# A minibinder against an HpcH/HpaI aldolase/citrate lyase domain-containing protein

A glutamate stands out at this binding site, the only acidic residue on a surface made largely of valine, isoleucine, leucine, alanine and methionine. It belongs to the target, an HpcH/HpaI aldolase/citrate lyase domain-containing protein. The binder has 64 residues, in two helices joined by a loop. Binding has not been measured, and all structures and outcomes here are computed predictions.

Target sequence: MQHWGFKTPGGDIHMPSNKVIEKMRRGEKAVGISLSFYSDEIIELAGAMNLDFVSYDGQHAAITPETIDRFCRMCDGWGLTPAMRVPDQIQSNILNYLDRGMRVITIPDLESKEQAEKLVEYCYFAPRGRRSYTSKRVTRFGLETDLKAMMDRTNDELLIVPQIESITAYENLDEILTVDGIEVFAGGPNDLAQSMGLPGQPDHPDCLRVTVEGTEKIHAAGKRRDADIMVSVDATMAVKDAVNAMLSGGSGLRGY

Starting binder: MTFEEFEAEYFEFLEALRNDPGFLNPRARDPDGDGDDDDRAALIRLLINSAIAYAVLKLRHDQS

In silico complex, binder last:
């Protein structure tokens, strides 16, 4: 009960605020840990280090509804914003993740204005979208006395981050950027390279050019890349780097 | 503790693990496999947590 930010008389009791959005509004980057596997201990470590978020990769990692619910509760209890790369654009799956408490969702393979409009429809309560209401933990079990204010606050605390990760997506980017309610975009350089006939070559000059030009369009529209507002440590890569440093005698990592 | 002090201690820890005959090769310390695995497991957890902590602290340091 107390991990919900419940306040005694004299204060509002709401879901925890979105620290990524708070940092973005201050012109600061949120700092987090990215997980491709579930770990309570690493979530607790992130909290103990006073980080802003933990991101769970639901597209390429094993997930269950129980894992997502536990992840969100653990993050909330440690003052961390739960973030997720969702596996798809299916409305019922997105709703399920949002209803469990995800407040930053990275959505794979956005390629069109129509898909972007559907994401806004799925993710936000009316009048911004058509997200279905339920009386669950994230809506305080229906204990809110002003349901519209709760829905408006929930909309304001949600960050959706579509991935522009194919040549088709970049070709449609001008239209995608016209959609209100999507202000931050991620990439996917490996998938972009594959879509350009350059599998395994994300650093190819043509792939880099497409990404740079796309980023310029995003910024010109007054919008952001995920890298403008968030930075994270990948937990698997951190462990890999430590093992490599240990086996090579340590000095190479300090000296590059 | 400064970042530089943490970094030095972290790499000293990695070097200690590299030089620990039982950490990299558990059979060198317990050739029959019936020894106390709790100490090695604790070092593995410490390595994982320290690696993540170091990566976070380095990220913060490089941003400043």
């Amino acid at each position: 009960m107390q991990h919900w930010g419940f306040k005694t008389p004299g204060g509002d009791i709401h879901m925890p605020s979105n620290k990524v959005i708070e940092k973005m509004r201050r012109g600061e980057k949120a700092v987090g840990i990215s997980l491709s596997f579930y770990s309570d201990e690493i979530i607790e470590l992130a909290g103990a280090m006073n980080l802003d978020f933990v991101s769970y990769d639901g597209q390429h990692a094993a997930i269950t509804p129980e894992t997502i619910d536990r992840f969100c509760r653990m993050c909330d209890g440690w003052g961390l914003t739960p973030a997720m790369r969702v596996p798809d654009q299916i409305q019922s799956n997105i709703l399920n993740y949002l209803d469990r408490g995800m407040r930053v969702i990275t959505i794979p393979d956005l390629e069109s204005k129509e898909q972007a409009e559907k994401l806004v429809e799925y993710c936000y309560f009316a009048p911004r979208g058509r997200r279905s209401y339920t009386s669950k933990r994230v809506t305080r079990f229906g204990l809110e006395t002003d349901l519209k204010a709760m829905m408006d606050r929930t909309n304001d605390e949600l960050l959706i981050v579509p991935q522009i990760e194919s040549i088709t997506a970049y070709e449609n980017l001008d239209e995608i950027l016209t959609v209100d309610g999507i202000e931050v975009f991620a990439g996917g350089p490996n998938d972009l390279a594959q879509s350009m006939g350059l599998p395994g070559q994300p650093d190819h000059p043509d792939c880099l050019r497409v990404t740079v030009e796309g980023t310029e369009k995003i910024h010109a529209a007054g919008k952001r890349r995920d890298a403008d507002i968030m930075v994270s440590v990948d937990a698997t890569m951190a462990v890999k780097d430590a093992v490599n440093a240990m086996l090579s005698g340590g000095s190479g990592l300090r000296g590059y | 503790m400064t970042f530089e002090e943490f970094e030095a201690e972290y790499f000293e820890f990695l070097e200690a693990l590299r030089n620990d005959p039982g950490f990299l090769n558990p059979r060198a310390r317990d050739p029959d496999g019936d020894g106390d695995d709790d100490d090695r497991a604790a070092l593995i957890r410490l390595l994982i947590n320290s690696a993540i902590a170091y990566a976070v602290l380095k990220l913060r340091h490089d941003q400043s």

The binder's second helix lays I48, I52, V56 and L59 along a nonpolar surface that includes target I33, I42, M49, V233 and V239. Binder N49 hydrogen-bonds to the glutamate, target E41, and binder R60 to the backbone of target M49 and N50. The first helix and the loop gather around target M246.

Each candidate is made from, and compared with, the best design so far, called the parent sequence. All mutations are in the binder.

## The rim near M246 and the central patch

R18Q/A53S is disfavored by the calculation. Binder R18 lies against target M246 and G249; glutamine keeps M246 and hydrogen-bonds to its backbone, but gives up G249. Serine at 53 meets target M49 as alanine does, though it brings a hydroxyl to a nonpolar neighbor. Binder F23 also loses contact with target M246. Either mutation could be responsible, and neither is kept.

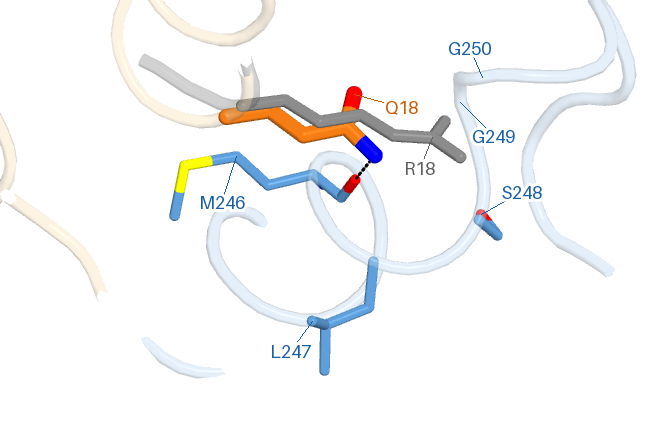
R18Q beside target M246 to G250, with the old side chain in gray, the new one in orange and target residues in blue. The close-ups each come from a single predicted structure, whose polar contacts are dashed; the discussion ignores those that don't recur across predictions.

I52V is predicted to strengthen binding. Valine touches the same target residues as isoleucine: I33, I42, L45 and A235. The contacts alone do not explain the gain, but a branched side chain one carbon smaller may fit this patch with less crowding. This candidate becomes the parent sequence.

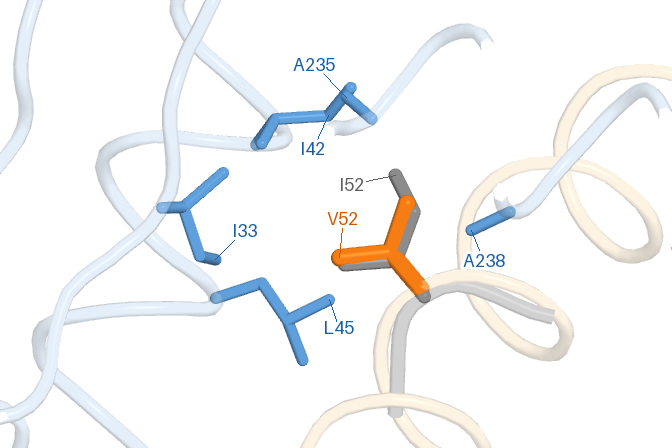
I52V among target I33, I42, L45, A235 and A238.

E15A leaves predicted binding about the same. The glutamate only grazes target G249, and alanine only grazes target G250, so there appears to be little to lose or gain. The mutation is not carried forward.

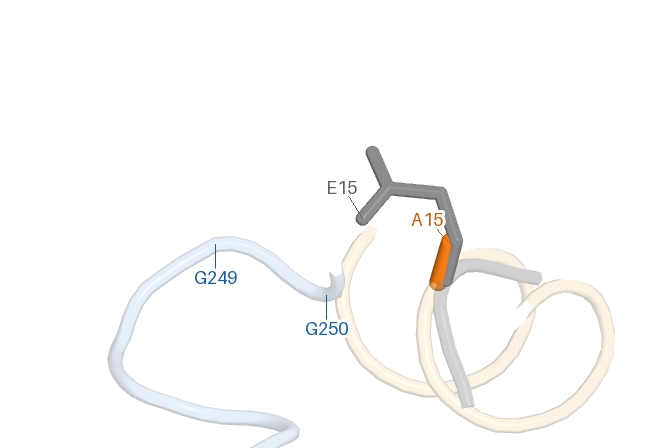
E15A near target G249 and G250.

## The edges of the interface and the binder's loop

The calculation disfavors F11Y/R18Y/R45H. Binder F11 rests on target G255, whereas tyrosine just brushes A245 and L253. Tyrosine at 18 keeps target M246 and exchanges G249 for L247 and G250. Histidine at 45 forms a hydrogen bond to target E41, which arginine scarcely reaches in the parent. That bond does not make up for the other changes, whose costs cannot be separated, and the parent sequence stands.

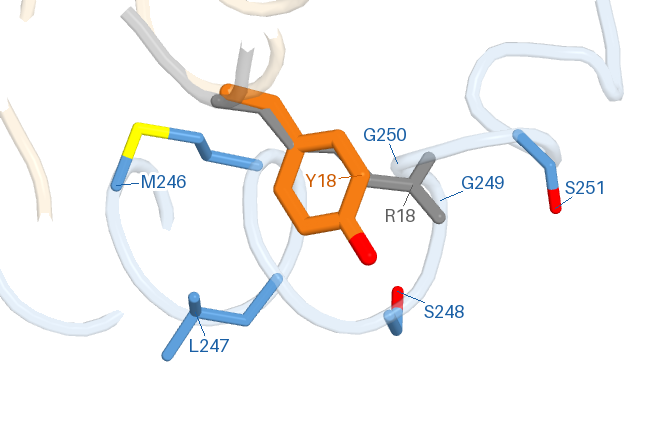
R18Y alongside target M246 to S251.

F23W is predicted to weaken binding. Both rings sit against target M246, so no lost contact accounts for the result. The larger indole may be harder to accommodate where the binder's loop meets the methionine. Phenylalanine stays.

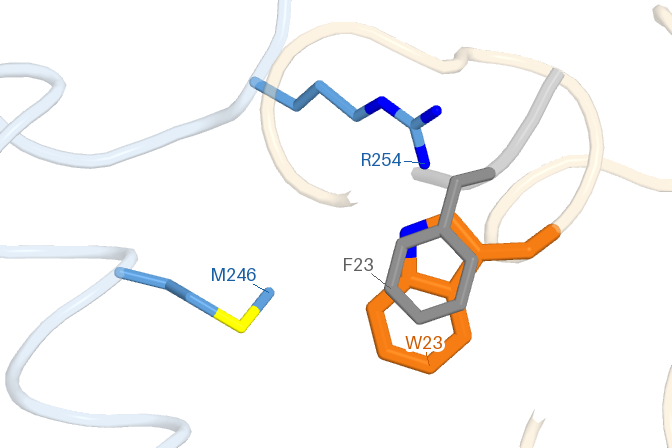
F23W with target M246 and R254.

The next candidate, F11Y/Q63M, is favored by the calculation. Near the end of the second helix, Q63 makes only glancing contact with target V231, while methionine settles against both V31 and V231. Its flexible, nonpolar chain plausibly suits these strand valines better than an amide does. The ring at 11 shifts from target G255 to L253, and binder L14 leaves target M246. Neither mutation is tested alone, so they share the credit, and both enter the parent sequence.

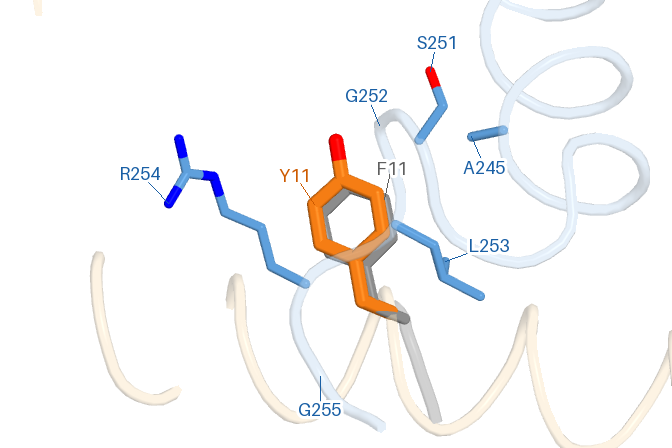
F11Y near target A245 and the stretch from S251 to G255.

With F23R, predicted binding weakens. Arginine finds no steady partner in place of the ring's contact with target M246, and neighboring binder L24 comes away from target L247. Binder L14 regains M246, but this does not compensate. Taken with the tryptophan result, this suggests that the loop needs a nonpolar ring of about phenylalanine's size, and F23 is retained.

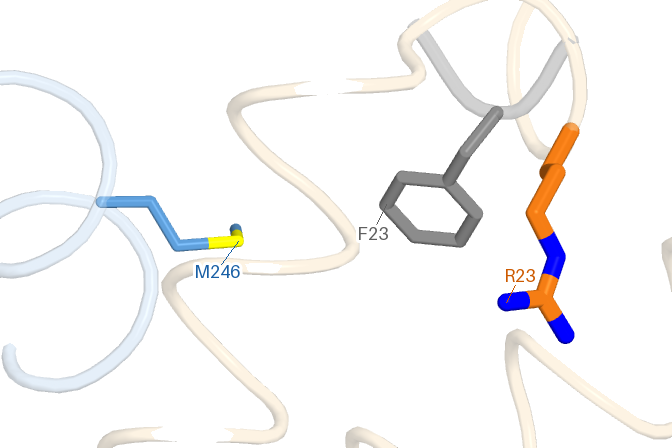
F23R beside target M246.

## Along the second helix

E15I/A53W/V56R is strongly disfavored. The model cannot place this binder reliably, so its new contacts are unknown. In the parent, binder E15 lies against target L253, A53 against target M49, and V56 among target I33, M49, L51 and V233. A bulky ring at 53 and a buried charge at 56 are both plausible causes, although neither is isolated. The candidate is dropped.

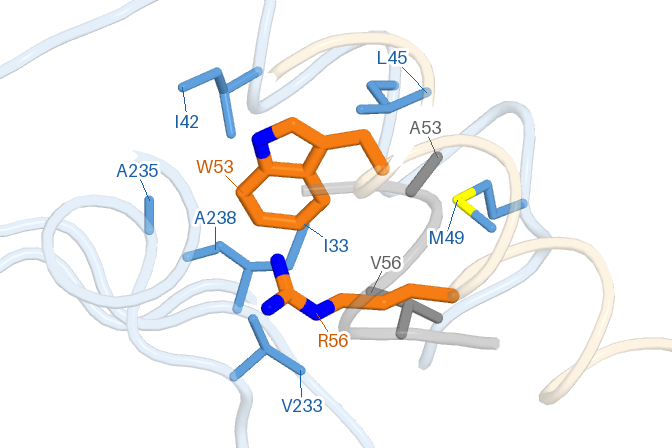
V56R and A53W laid onto the parent's pose, near target I33, L45, M49 and V233.

L57P is predicted to weaken binding greatly. Leucine contacts target M49, while the proline variant has no dependable bound arrangement. Proline lacks the amide hydrogen needed for helical hydrogen bonding, so it probably distorts the segment that presents binder V56, L59 and R60. The parent sequence is unchanged.

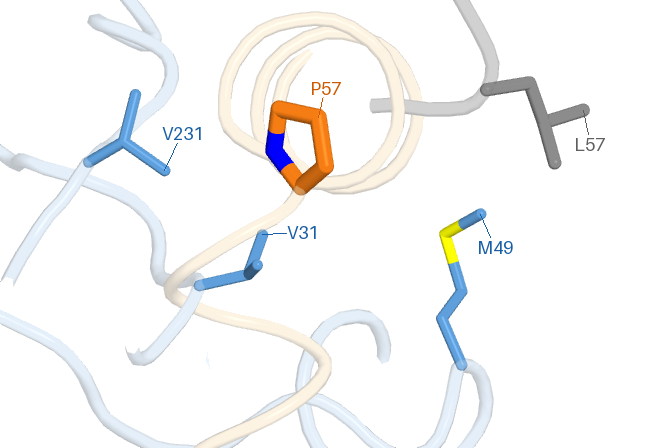
L57P laid onto the parent's pose, with target V31, M49 and V231.

V56I/L59V/R60A is disfavored by the calculation. Isoleucine at 56 keeps target I33, M49 and L51 but loses V233. Valine at 59 still reaches target V231 and V233. Alanine at 60 cannot replace arginine's hydrogen bonds to the backbone of target M49 and N50. Farther away, binder Y11, R18 and V52 lose target L253, G249 and I33, respectively, which suggests that the mutations together alter how the whole binder sits. None is kept.

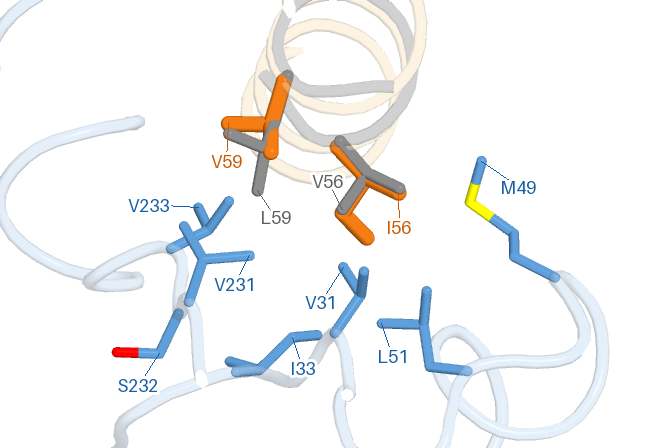
V56I and L59V facing target I33, M49, L51, V231 and V233.

For L47E, the prediction is much weaker binding. Leucine only skims target A242, and the variant cannot be positioned with confidence, so contacts do not explain a loss this large. The leucine may support the binder's own fold, where burying a carboxylate would be costly. It remains in the parent sequence.

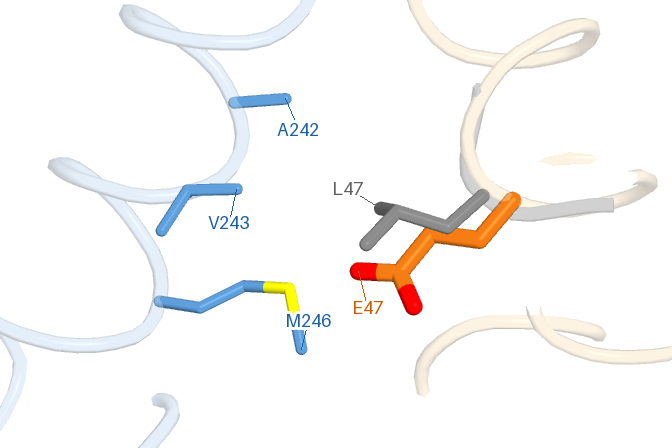
L47E near target A242, V243 and M246.

The calculation disfavors L59N/R60L. Asparagine at 59 keeps target V233 but loses V231, leaving a polar group on a nonpolar strand. Leucine at 60 forfeits the backbone hydrogen bonds and leans on target V31, which binder M63 no longer touches. The new contact thus seems only to replace an existing one, and the pair is set aside.

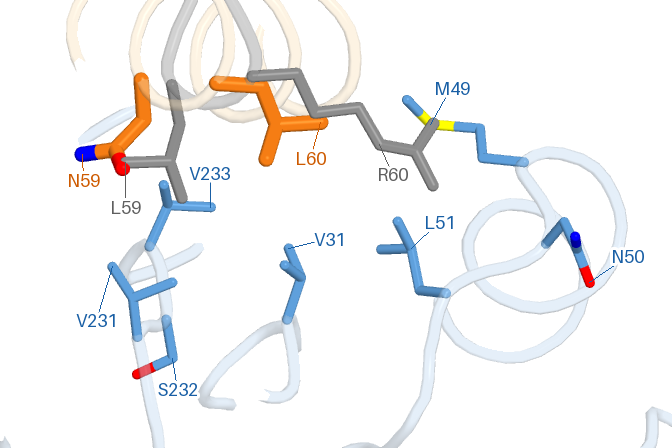
L59N and R60L with target V31, M49, N50, V231 and V233.

## Between E41 and M246

I48R makes no appreciable difference to predicted binding. Arginine preserves isoleucine's contact with target V239, adds I42 and forms a salt bridge with E41. Binder A51 gains target A238, and Y11 moves from target L253 to G252. Arginine's hydrocarbon stem may stand in for isoleucine, while the cost of removing water from the charges may offset the salt bridge. The parent keeps I48.

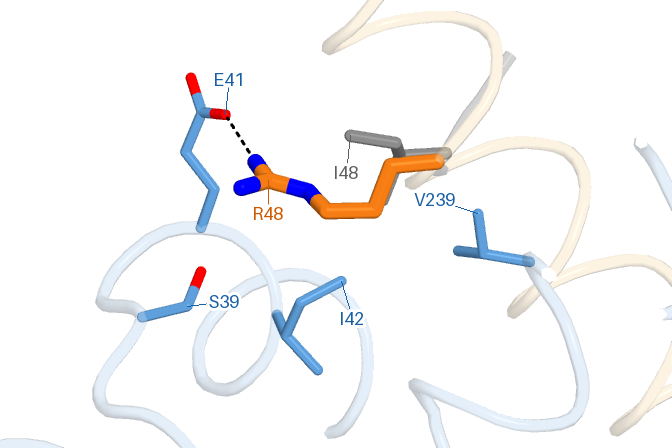
I48R among target S39, E41, I42 and V239.

F23M/D39R is predicted to weaken binding. Methionine does not hold the ring's contact with target M246, and binder L24 again loses target L247. Position 39 has no lasting target contact before or after. Binder L14 picks up target M246 and E15 forms a salt bridge with target R254, without making up the difference. The resemblance to F23R points to the missing ring, though D39R may contribute. Both mutations are discarded.

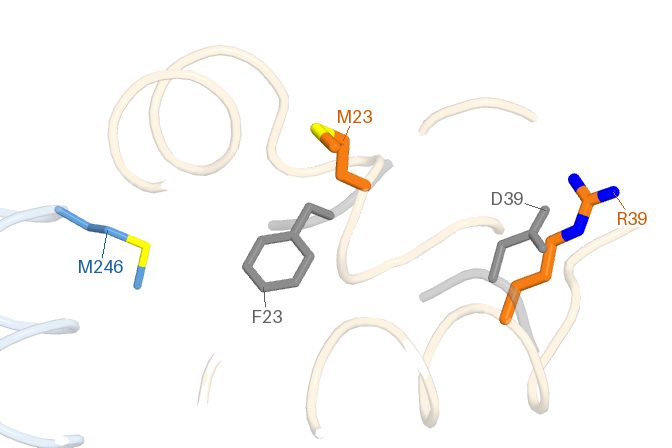
F23M and D39R shown with target M246.

L14V/E15F/I48S is heavily disfavored by the calculation. Position 14 trades target A242 and L253 for M246, and position 15 trades target L253 for G250 and G252. Serine at 48 hardly reaches target V239, although binder A51 gains target A238. Since both isoleucine and arginine cover V239, a short polar residue may leave a gap there, but the first-helix mutations could matter as much. The parent sequence stands.

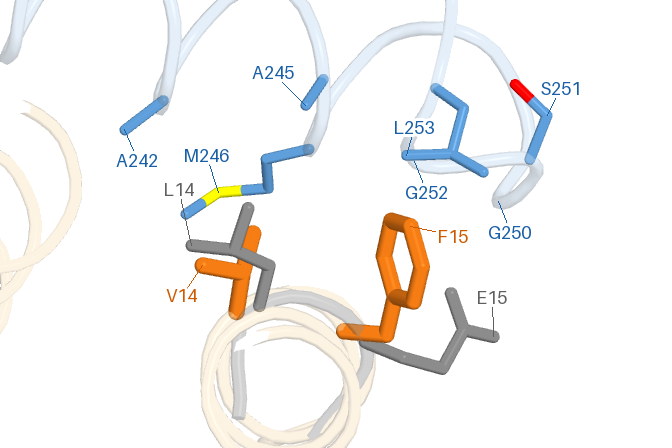
E15F and L14V near target A242, M246, G250, G252 and L253.

E15A/N49L/L57V is predicted to strengthen binding. Leucine at 49 gives up asparagine's hydrogen bond to target E41, yet still lies against that residue and adds target I42. Alanine at 15 leaves target L253 and just brushes G250, and valine at 57 retains only a light touch on target M49. Wider nonpolar contact at 49 is a reasonable explanation, especially as E15A alone is neutral in an earlier parent, but no candidate isolates it. All three mutations are carried forward.

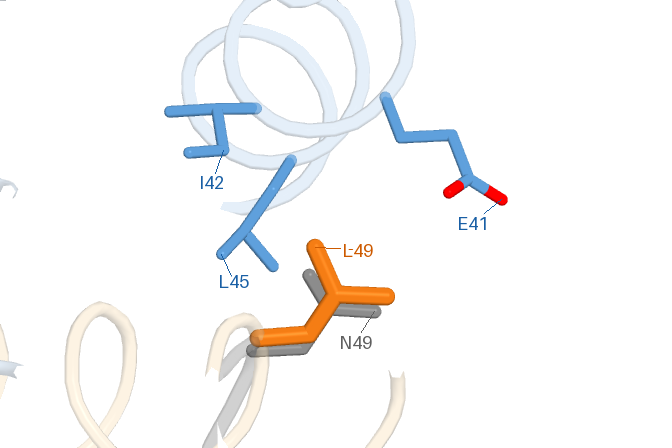
N49L beside target E41, I42 and L45.

## The interface as a whole

The best design carries F11Y/E15A/N49L/I52V/L57V/Q63M, and the calculation favors it by a wide margin over the start.

Final binder: MTFEEFEAEYYEFLAALRNDPGFLNPRARDPDGDGDDDDRAALIRLLILSAVAYAVVKLRHDMS

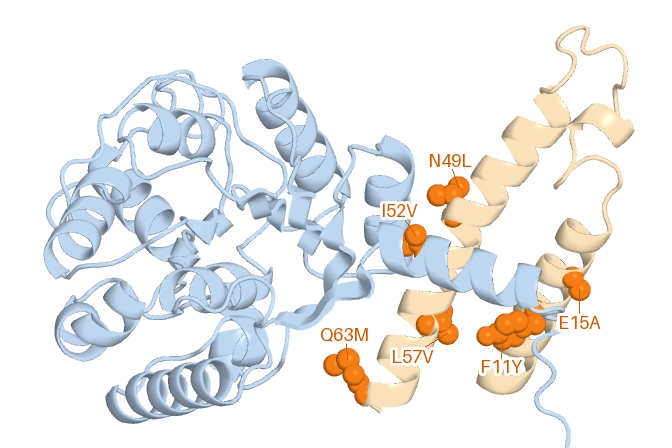
The final complex, with the target in pale blue, the binder in pale orange and side chains that differ from the start as orange spheres.

The predictions favor an unbroken second helix with a closely fitted nonpolar face. At its center, valine is preferred to isoleucine at 52, alongside V56 and the small A53 and A55. Position 48 appears to need enough hydrocarbon to cover target V239. Leucine at 49 and methionine at 63, each favored as part of a combination, extend this face toward target I42 and V31, while L59 covers the strand from target V231 to V233.

Around target M246, the predictions favor phenylalanine at binder position 23, accompanied by L17 and L24. The best design also keeps R18 and R60, which hydrogen-bond to the target backbone; every candidate replacing either is disfavored, though always with other mutations. Binder R45 pairs with target E41 in the final model, but new polar bonds to that glutamate do not accompany a predicted gain at 48 or with histidine at 45.

The clearest things to avoid are proline at 57, glutamate at 47 and replacement of F23. Combined mutations also argue against bulk at 53, charge at 56 and short polar side chains at 48 or 59.